The target is an RNA polymerase sigma-70 region 4 domain-containing protein from Acidaminobacter.

Target sequence: METENKLQTPEALESRIQVLLDRQLFDDTESNLIRLRYGIGIEQPLPPSEIARVMKIKAKVLEALVDQVDRKIFNHLKNEL

Starting nanobody, numbered sequentially along the chain: DVQLVESGGGLVQPGGSLRLSCAASGDTSRDYGMGWYRQAPGKQRELVATILYNGSTLYADSVKGRFTISRDNAKNTVYLQMNSLRPEDTAVYYCNADWDDSDGEDIDYWGQGTLVTVSS

The two are predicted to dock like this:
Amino acid sequence: METENKLQTPEALESRIQVLLDRQLFDDTESNLIRLRYGIGIEQPLPPSEIARVMKIKAKVLEALVDQVDRKIFNHLKNEL
Amino acid sequence: DVQLVESGGGLVQPGGSLRLSCAASGDTSRDYGMGWYRQAPGKQRELVATILYNGSTLYADSVKGRFTISRDNAKNTVYLQMNSLRPEDTAVYYCNADWDDSDGEDIDYWGQGTLVTVSS
Repeated sequence: METENKLQTPEALESRIQVLLDRQLFDDTESNLIRLRYGIGIEQPLPPSEIARVMKIKAKVLEALVDQVDRKIFNHLKNEL
Repeated sequence: DVQLVESGGGLVQPGGSLRLSCAASGDTSRDYGMGWYRQAPGKQRELVATILYNGSTLYADSVKGRFTISRDNAKNTVYLQMNSLRPEDTAVYYCNADWDDSDGEDIDYWGQGTLVTVSS
């Protein structure tokens, strides 16, 4: 069973992630992944297989990038933006 | 086939710098993503830095700001400039080339590795 990290709605999470993006806390490659993974500026989040295809990266690279990005986002959000 | 040869490893004190090189030879007419991985004793191999097909770069957080990856396409060589080295950077560093294979084959090329030891 998967639980959210205490955020109440997808829109609230998206909004807070957009603030992080606006603060330039991520490089261009990280930002591209974040938008695709969390659905920022697109209709819905993309699954990993589509992200890999769109970004033209292999699964091993995507896994490393996702782990890195998710950890950074979580750390920033837990400290209140 | 592509063959990768790493060089530039060695013993260095904390705070020091090293520059790794990886020369690609063989069939280099294709566009490859090229990068560096490392493996410390008892740990899994981890991504350090890579240059994607479109020229964008990706770094592990643990090395961002200290390491710089670059590529000389005329020489088919990728470099890793490692500054402000720390003991935890001690590992065998492997050059990797992968390509976007529309034929569906999973093709990765690896070098033999070059040892970097950061110790006083």

All structures and binding effects described here are computed, and none has been measured.

The first candidate changes binder Thr57 to Leu in CDR2, with Asp98 to Arg and Asp108 to Gly in CDR3. Its complex with the target is predicted to be less tight than that of the starting design, which remains the incumbent. Neither sequence can be placed reliably on the target, so contacts cannot explain the decline.

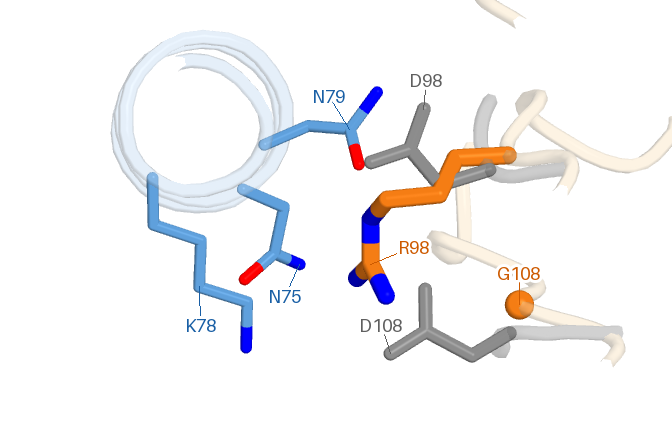
Asp98 to Arg and Asp108 to Gly near target Asn75, Lys78 and Asn79, with the old binder laid onto the new pose, old side chains gray, new ones orange and target residues blue. Here and below, any dashes link polar atoms that lie close in one sampled model; the text follows the consensus of the predictions, so the two can differ.

With Thr50 to Val in CDR2 and Asp100 to Val in CDR3, the predicted interaction is essentially undisturbed. Two polar side chains become hydrophobic, but the binder's placement is still uncertain, and neither mutation is kept.

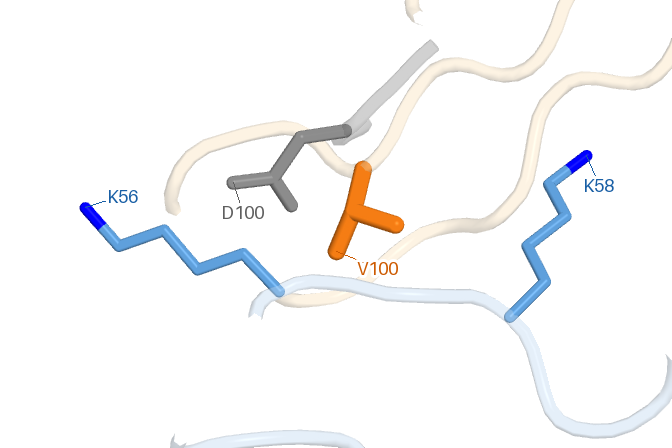
Asp100 to Val, with target Lys56 and Lys58.

The sequence containing Leu58 to Val in CDR2 and Asp98 to Tyr in CDR3 is predicted to bind more tightly, and becomes the incumbent. A defined pose emerges. Binder Val58 rests against Val61, Ala64 and Leu65, a hydrophobic patch on a target helix, while binder Tyr98 lies against Ile57 and Lys58 in a target loop. An aromatic ring can cover the nonpolar parts of those side chains as aspartate cannot, although the gain cannot be assigned to either mutation alone.

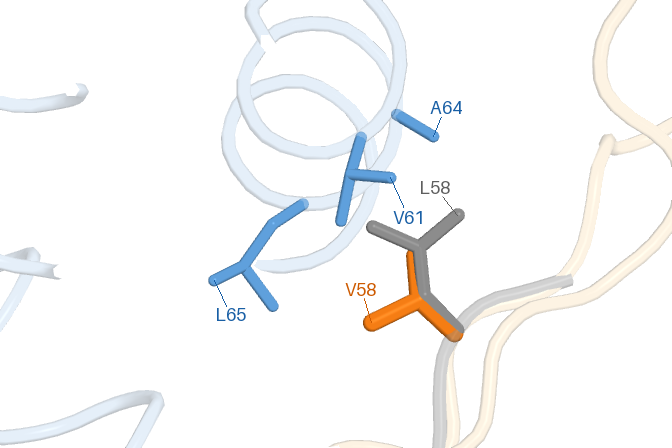
Leu58 to Val beside target Val61, Ala64 and Leu65, with the old binder laid onto the new pose.

Per the model, Gly33 to Asn in CDR1, with Thr50 to Val and Ser56 to Thr in CDR2, probably enhances recognition by a large margin. All three are carried forward. Binder Asn33 grazes target Lys56 and Ile57, where glycine had no steady contact. Val50 meets target Val61 as threonine did, now without a hydroxyl against that nonpolar surface. Thr56 keeps serine's contact and hydrogen bond with target Thr29 and adds a bond to Asp27.

Elsewhere, the backbones of binder Thr57 and Tyr59 gain hydrogen bonds to target Gln68, and binder Asn96 gains one to Lys58. Binder Tyr37 and Leu47 lose contact with target Lys58 and Val61, respectively. The whole interface appears to settle differently, and the credit belongs to the set.

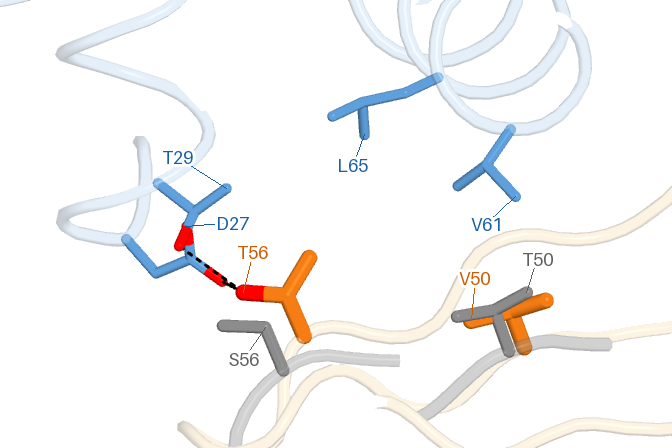
Ser56 to Thr and Thr50 to Val, with target Asp27, Thr29, Val61 and Leu65.

The complex with the variant carrying Asp100 to Gln and Asp108 to Ser, both in CDR3, is predicted to be less tight than the incumbent's. Gln100 preserves the contact with target Lys56, but Ser108 only brushes target Lys58, with which aspartate formed a salt bridge. Binder Asn96 also loses its hydrogen bond to that lysine, while Leu47 regains contact with target Val61. Leaving Lys58 without these polar partners is a plausible cause, and the pair is dropped.

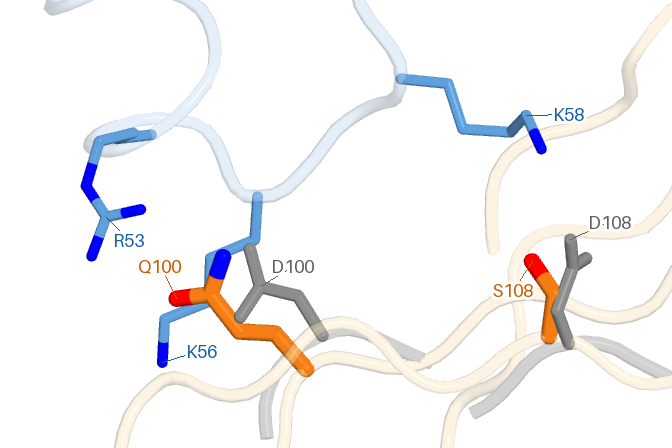
Asp100 to Gln and Asp108 to Ser, with target Arg53, Lys56 and Lys58.

Due to Tyr59 to Arg in CDR2 and Tyr98 to Leu in CDR3, the predicted interaction is severely undermined. In the incumbent, Tyr59 bonds through its backbone to target Gln68, and Tyr98 covers target Ile57 and Lys58. The variant has no dependable pose and is discarded. Leucine may be a poor substitute for the broad ring, or arginine may unsettle CDR2.

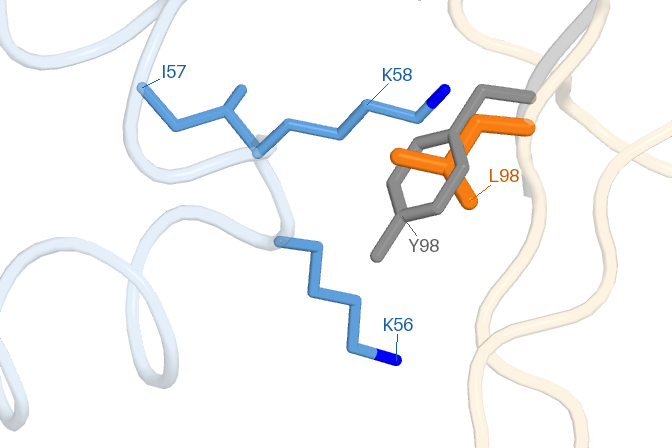
Tyr98 to Leu, with target Lys56, Ile57 and Lys58.

The sequence containing Thr56 to Phe in CDR2 and Tyr98 to Lys in CDR3 is expected to bind far more loosely. It cannot be positioned with confidence, and the incumbent stands. Phenylalanine has no hydroxyl for threonine's bonds to target Asp27 and Thr29, and lysine would replace a ring with a positive charge beside target Lys58. Either could account for the loss.

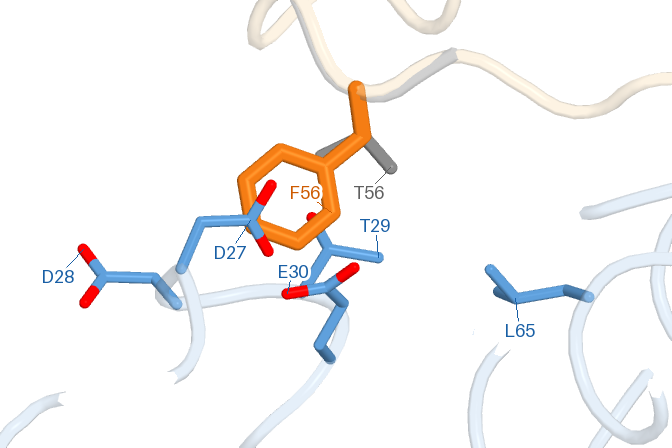
Thr56 to Phe near target Asp27, Thr29, Glu30 and Leu65, with the variant laid onto the earlier design's pose.

Per the model, Leu52 to Tyr with Tyr59 to Trp, both in CDR2, probably impairs recognition severely. The incumbent's Leu52 sits against target Ile57, and its Tyr59 backbone bonds to target Gln68, whereas the variant finds no reliable placement. Both replacements are larger, so crowding is a possible explanation. Neither is kept.

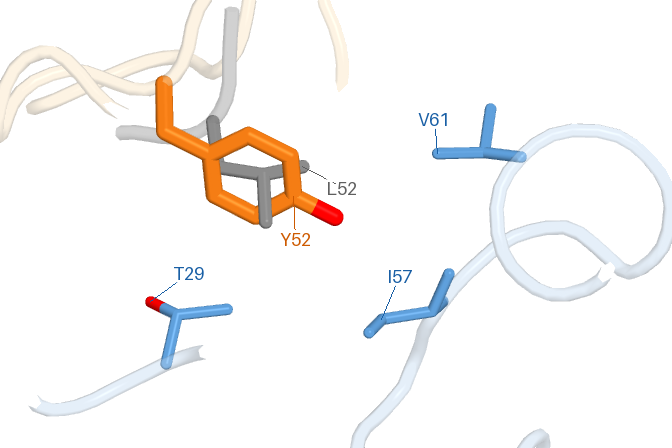
Leu52 to Tyr, with target Thr29, Ile57 and Val61.

The complex with the Asn54 to Gly variant, altered only in CDR2, is predicted to be tighter than the incumbent's, and the mutation is adopted. Asparagine formed a hydrogen bond to target Thr29, while glycine makes no steady contact, so the contacts do not explain the gain. Glycine tolerates backbone angles that other residues disfavor and may let the loop turn with less strain.

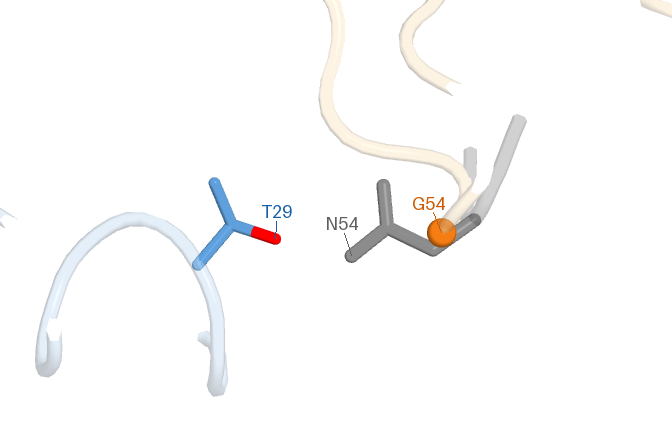
Asn54 to Gly, with target Thr29.

With Asp100 to Val alone in CDR3, the modelled interaction is undisturbed, and the incumbent is retained. Valine lies against target Lys56 just as aspartate does. The negative charge therefore seems dispensable here, which points toward Asp108 as the costlier loss when both aspartates were replaced together.

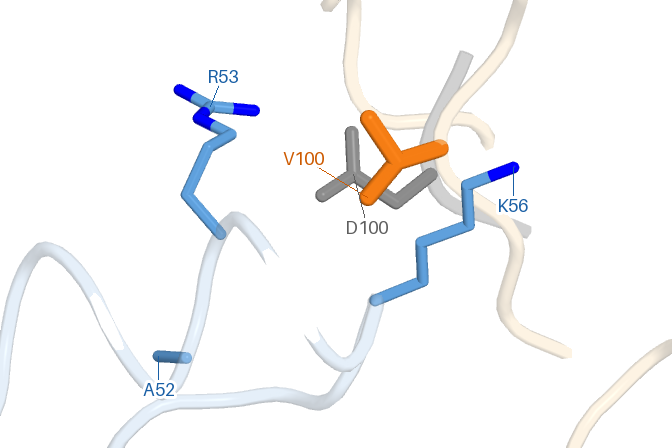
Asp100 to Val, with target Ala52, Arg53 and Lys56.

The sequence containing Val58 to Leu in CDR2 and Asn96 to His in CDR3 is predicted to bind far more loosely, and is rejected. Leu58 still touches target Ala64 and Leu65 but exchanges Val61 for Gln68. His96 gives up asparagine's hydrogen bond to target Lys58 and makes only marginal contact. Both backbone bonds to target Gln68 disappear, as does the packing of binder Thr56 against target Thr29. The longer leucine may push CDR2 off the helix, though histidine could share the blame.

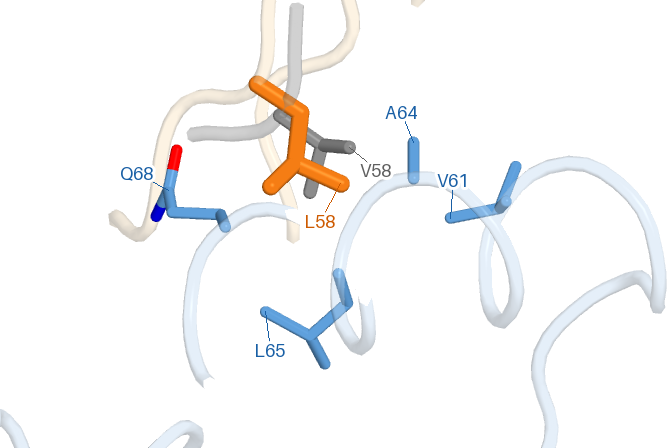
Val58 to Leu, with target Val61, Ala64, Leu65 and Gln68.

Per the model, Ser102 to Asp in CDR3 probably leaves recognition intact. Serine scarcely reaches target Lys56, whereas aspartate forms a salt bridge with it. Such a bridge may do little more than repay the cost of displacing water from the two charges. The mutation is not retained.

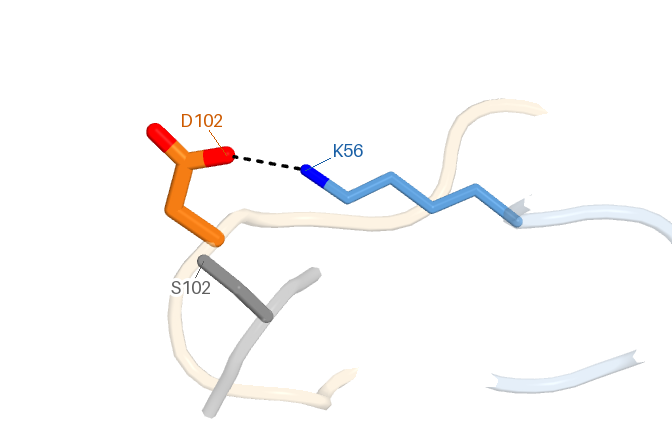
Ser102 to Asp, with target Lys56.

The complex with the variant combining Tyr98 to Phe, Asp100 to Ser and Ser102 to Pro, all in CDR3, is predicted to be less tight than the incumbent's. Phe98 stays against target Lys58 but loses Ile57. Ser100 maintains contact with target Lys56, and Pro102 leans on that lysine more than serine did. In CDR2, Tyr59 loses its backbone bond to target Gln68. A shifted ring or a stiffened loop could be responsible, and the set is dropped.

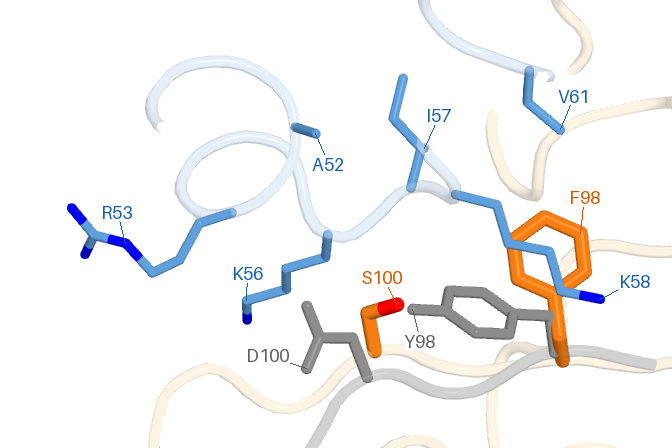
Tyr98 to Phe and Asp100 to Ser, with target Lys56, Ile57, Lys58 and Val61.

Due to Thr56 to Tyr in CDR2, with Asp100 to Glu and Asp108 to Tyr in CDR3, the computed interaction is greatly undermined. Tyr56 touches target Asp27, Thr29, Glu30 and Leu65, and trades threonine's hydrogen bond to Asp27 for bonds to Glu30 and Gln68. Glu100 only skims target Arg53 and Lys56, and Tyr108 rests on target Lys58 without the former salt bridge. The wider reach of Tyr56 does not rescue the candidate, and the missing bridge may again be costly. The incumbent stays.

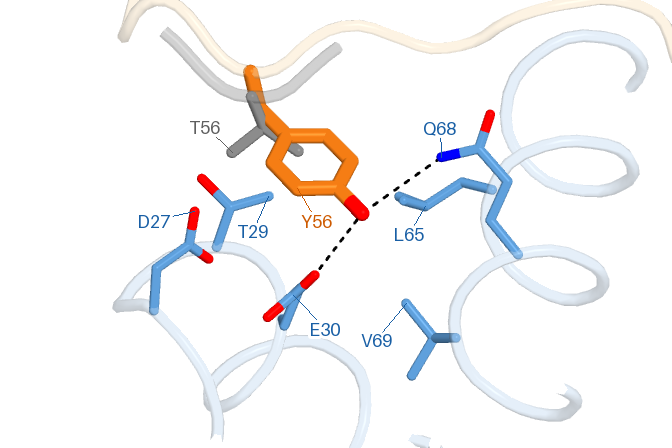
Thr56 to Tyr, with target Asp27, Thr29, Glu30, Leu65 and Gln68.

The sequence containing Asp100 to Val and Ile107 to Val, both in CDR3, is predicted to bind with about the same tightness. Val100 again keeps the contact with target Lys56, and neither side chain at binder position 107 steadily touches the target. Neither mutation is carried forward.

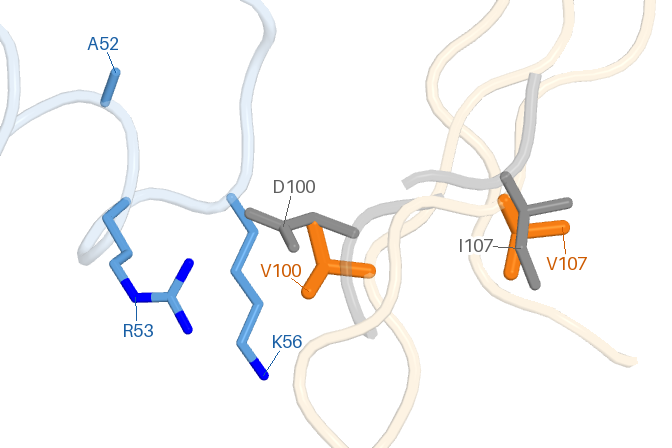
Asp100 to Val and Ile107 to Val, with target Ala52, Arg53 and Lys56.

Per the model, Val50 to Ile with Tyr59 to Phe, both in CDR2, probably leaves recognition intact. Isoleucine, branched close to the backbone like valine, keeps the contact with target Val61. Phe59 preserves the bond to target Gln68, which comes from the backbone and needs no side-chain hydroxyl. The incumbent is unchanged.

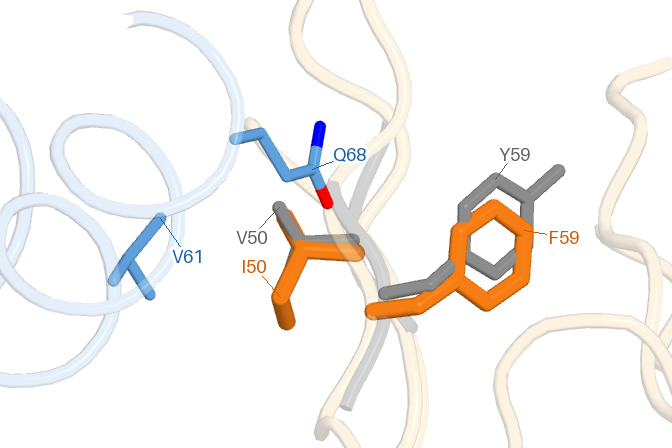
Tyr59 to Phe and Val50 to Ile, with target Val61 and Gln68.

The complex with the variant carrying Asn33 to Ser in CDR1 and Val50 to Leu in CDR2 is predicted to be far less tight than the incumbent's. In the incumbent, Asn33 now forms a hydrogen bond to the backbone of target Lys56, and Val50 contacts target Val61. The variant has no well-defined pose and is discarded. Serine may be too short for that bond, and leucine's different branching may fit poorly where valine and isoleucine are accepted.

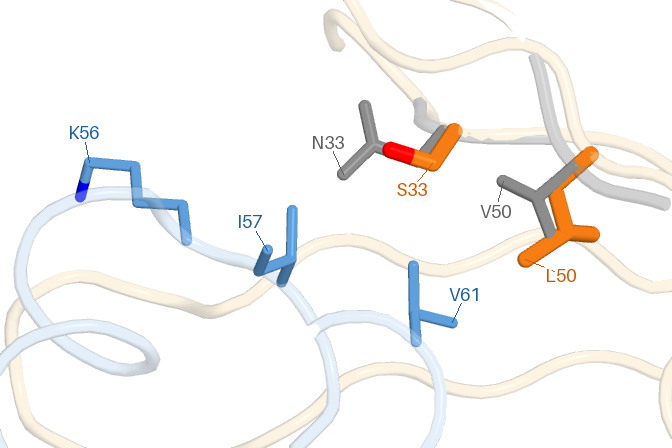
Val50 to Leu and Asn33 to Ser, with target Lys56, Ile57 and Val61.

Due to Thr56 to Ile in CDR2 and Asn96 to Thr in CDR3, the predicted interaction is sharply undermined. The pose becomes uncertain, and neither mutation is kept. Isoleucine retains threonine's branching but lacks the hydroxyl to bond with target Asp27, while threonine at 96 may not reach target Lys58 as asparagine does. The two effects cannot be separated.

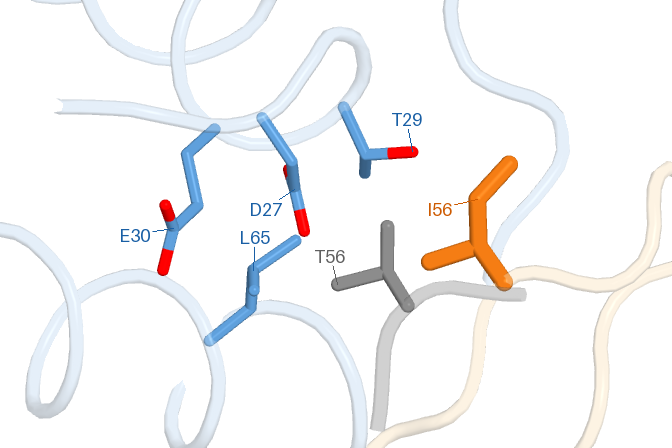
Thr56 to Ile, with target Asp27, Thr29, Glu30 and Leu65.

The best design overall is the incumbent established by Asn54 to Gly. It also carries Gly33 to Asn, Thr50 to Val, Ser56 to Thr, Leu58 to Val and Asp98 to Tyr. It is predicted to bind far better than the start, with moderate confidence in the modelled interface.

Final sequence: DVQLVESGGGLVQPGGSLRLSCAASGDTSRDYNMGWYRQAPGKQRELVAVILYGGTTVYADSVKGRFTISRDNAKNTVYLQMNSLRPEDTAVYYCNAYWDDSDGEDIDYWGQGTLVTVSS

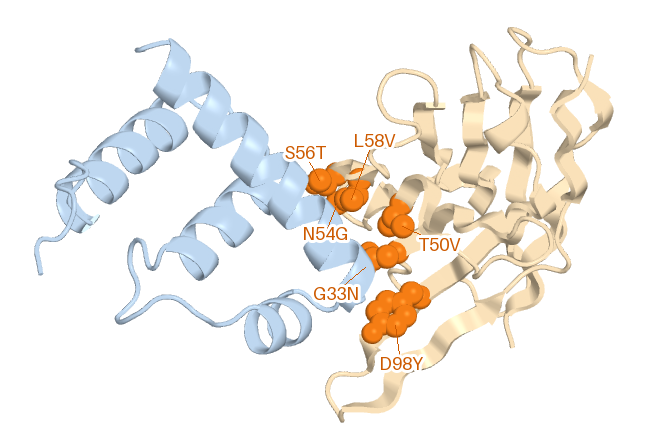
The whole final complex, with the target pale blue, the binder pale orange and side chains that differ from the start as orange spheres.

The predictions favor a binder that covers target Val61, Ala64 and Leu65 with compact hydrophobic side chains: valine at binder position 58 and valine or isoleucine at 50, supported by framework Leu47. This accompanies backbone bonds from binder positions 57 and 59 to target Gln68, with tyrosine or phenylalanine accepted at 59. Threonine at 56 supplies a small hydroxyl-bearing side chain for target Asp27 and Thr29, and glycine is preferred to asparagine at 54.

At the target's Lys56 to Lys58 loop, the predictions favor binder Leu52 and Tyr98 against Ile57, Asn33 bonding to the Lys56 backbone, and Asn96 and Asp108 as polar partners for Lys58. Charge pairing with target Lys56 appears to add little, and binder positions 100, 102 and 107 tolerate some change. In the framework, binder Asp61 forms a salt bridge with target Arg71 but lies near the like-charged Asp67, and binder Lys64 lies near Arg71; neither binder position is tested.

The predictions argue against leucine at 50 or 58, large or purely hydrophobic residues at 56, tyrosine at 52, arginine or tryptophan at 59, and giving up Asn33, Asn96, Tyr98 or Asp108. These warnings all come from combined mutations, so each is less certain individually.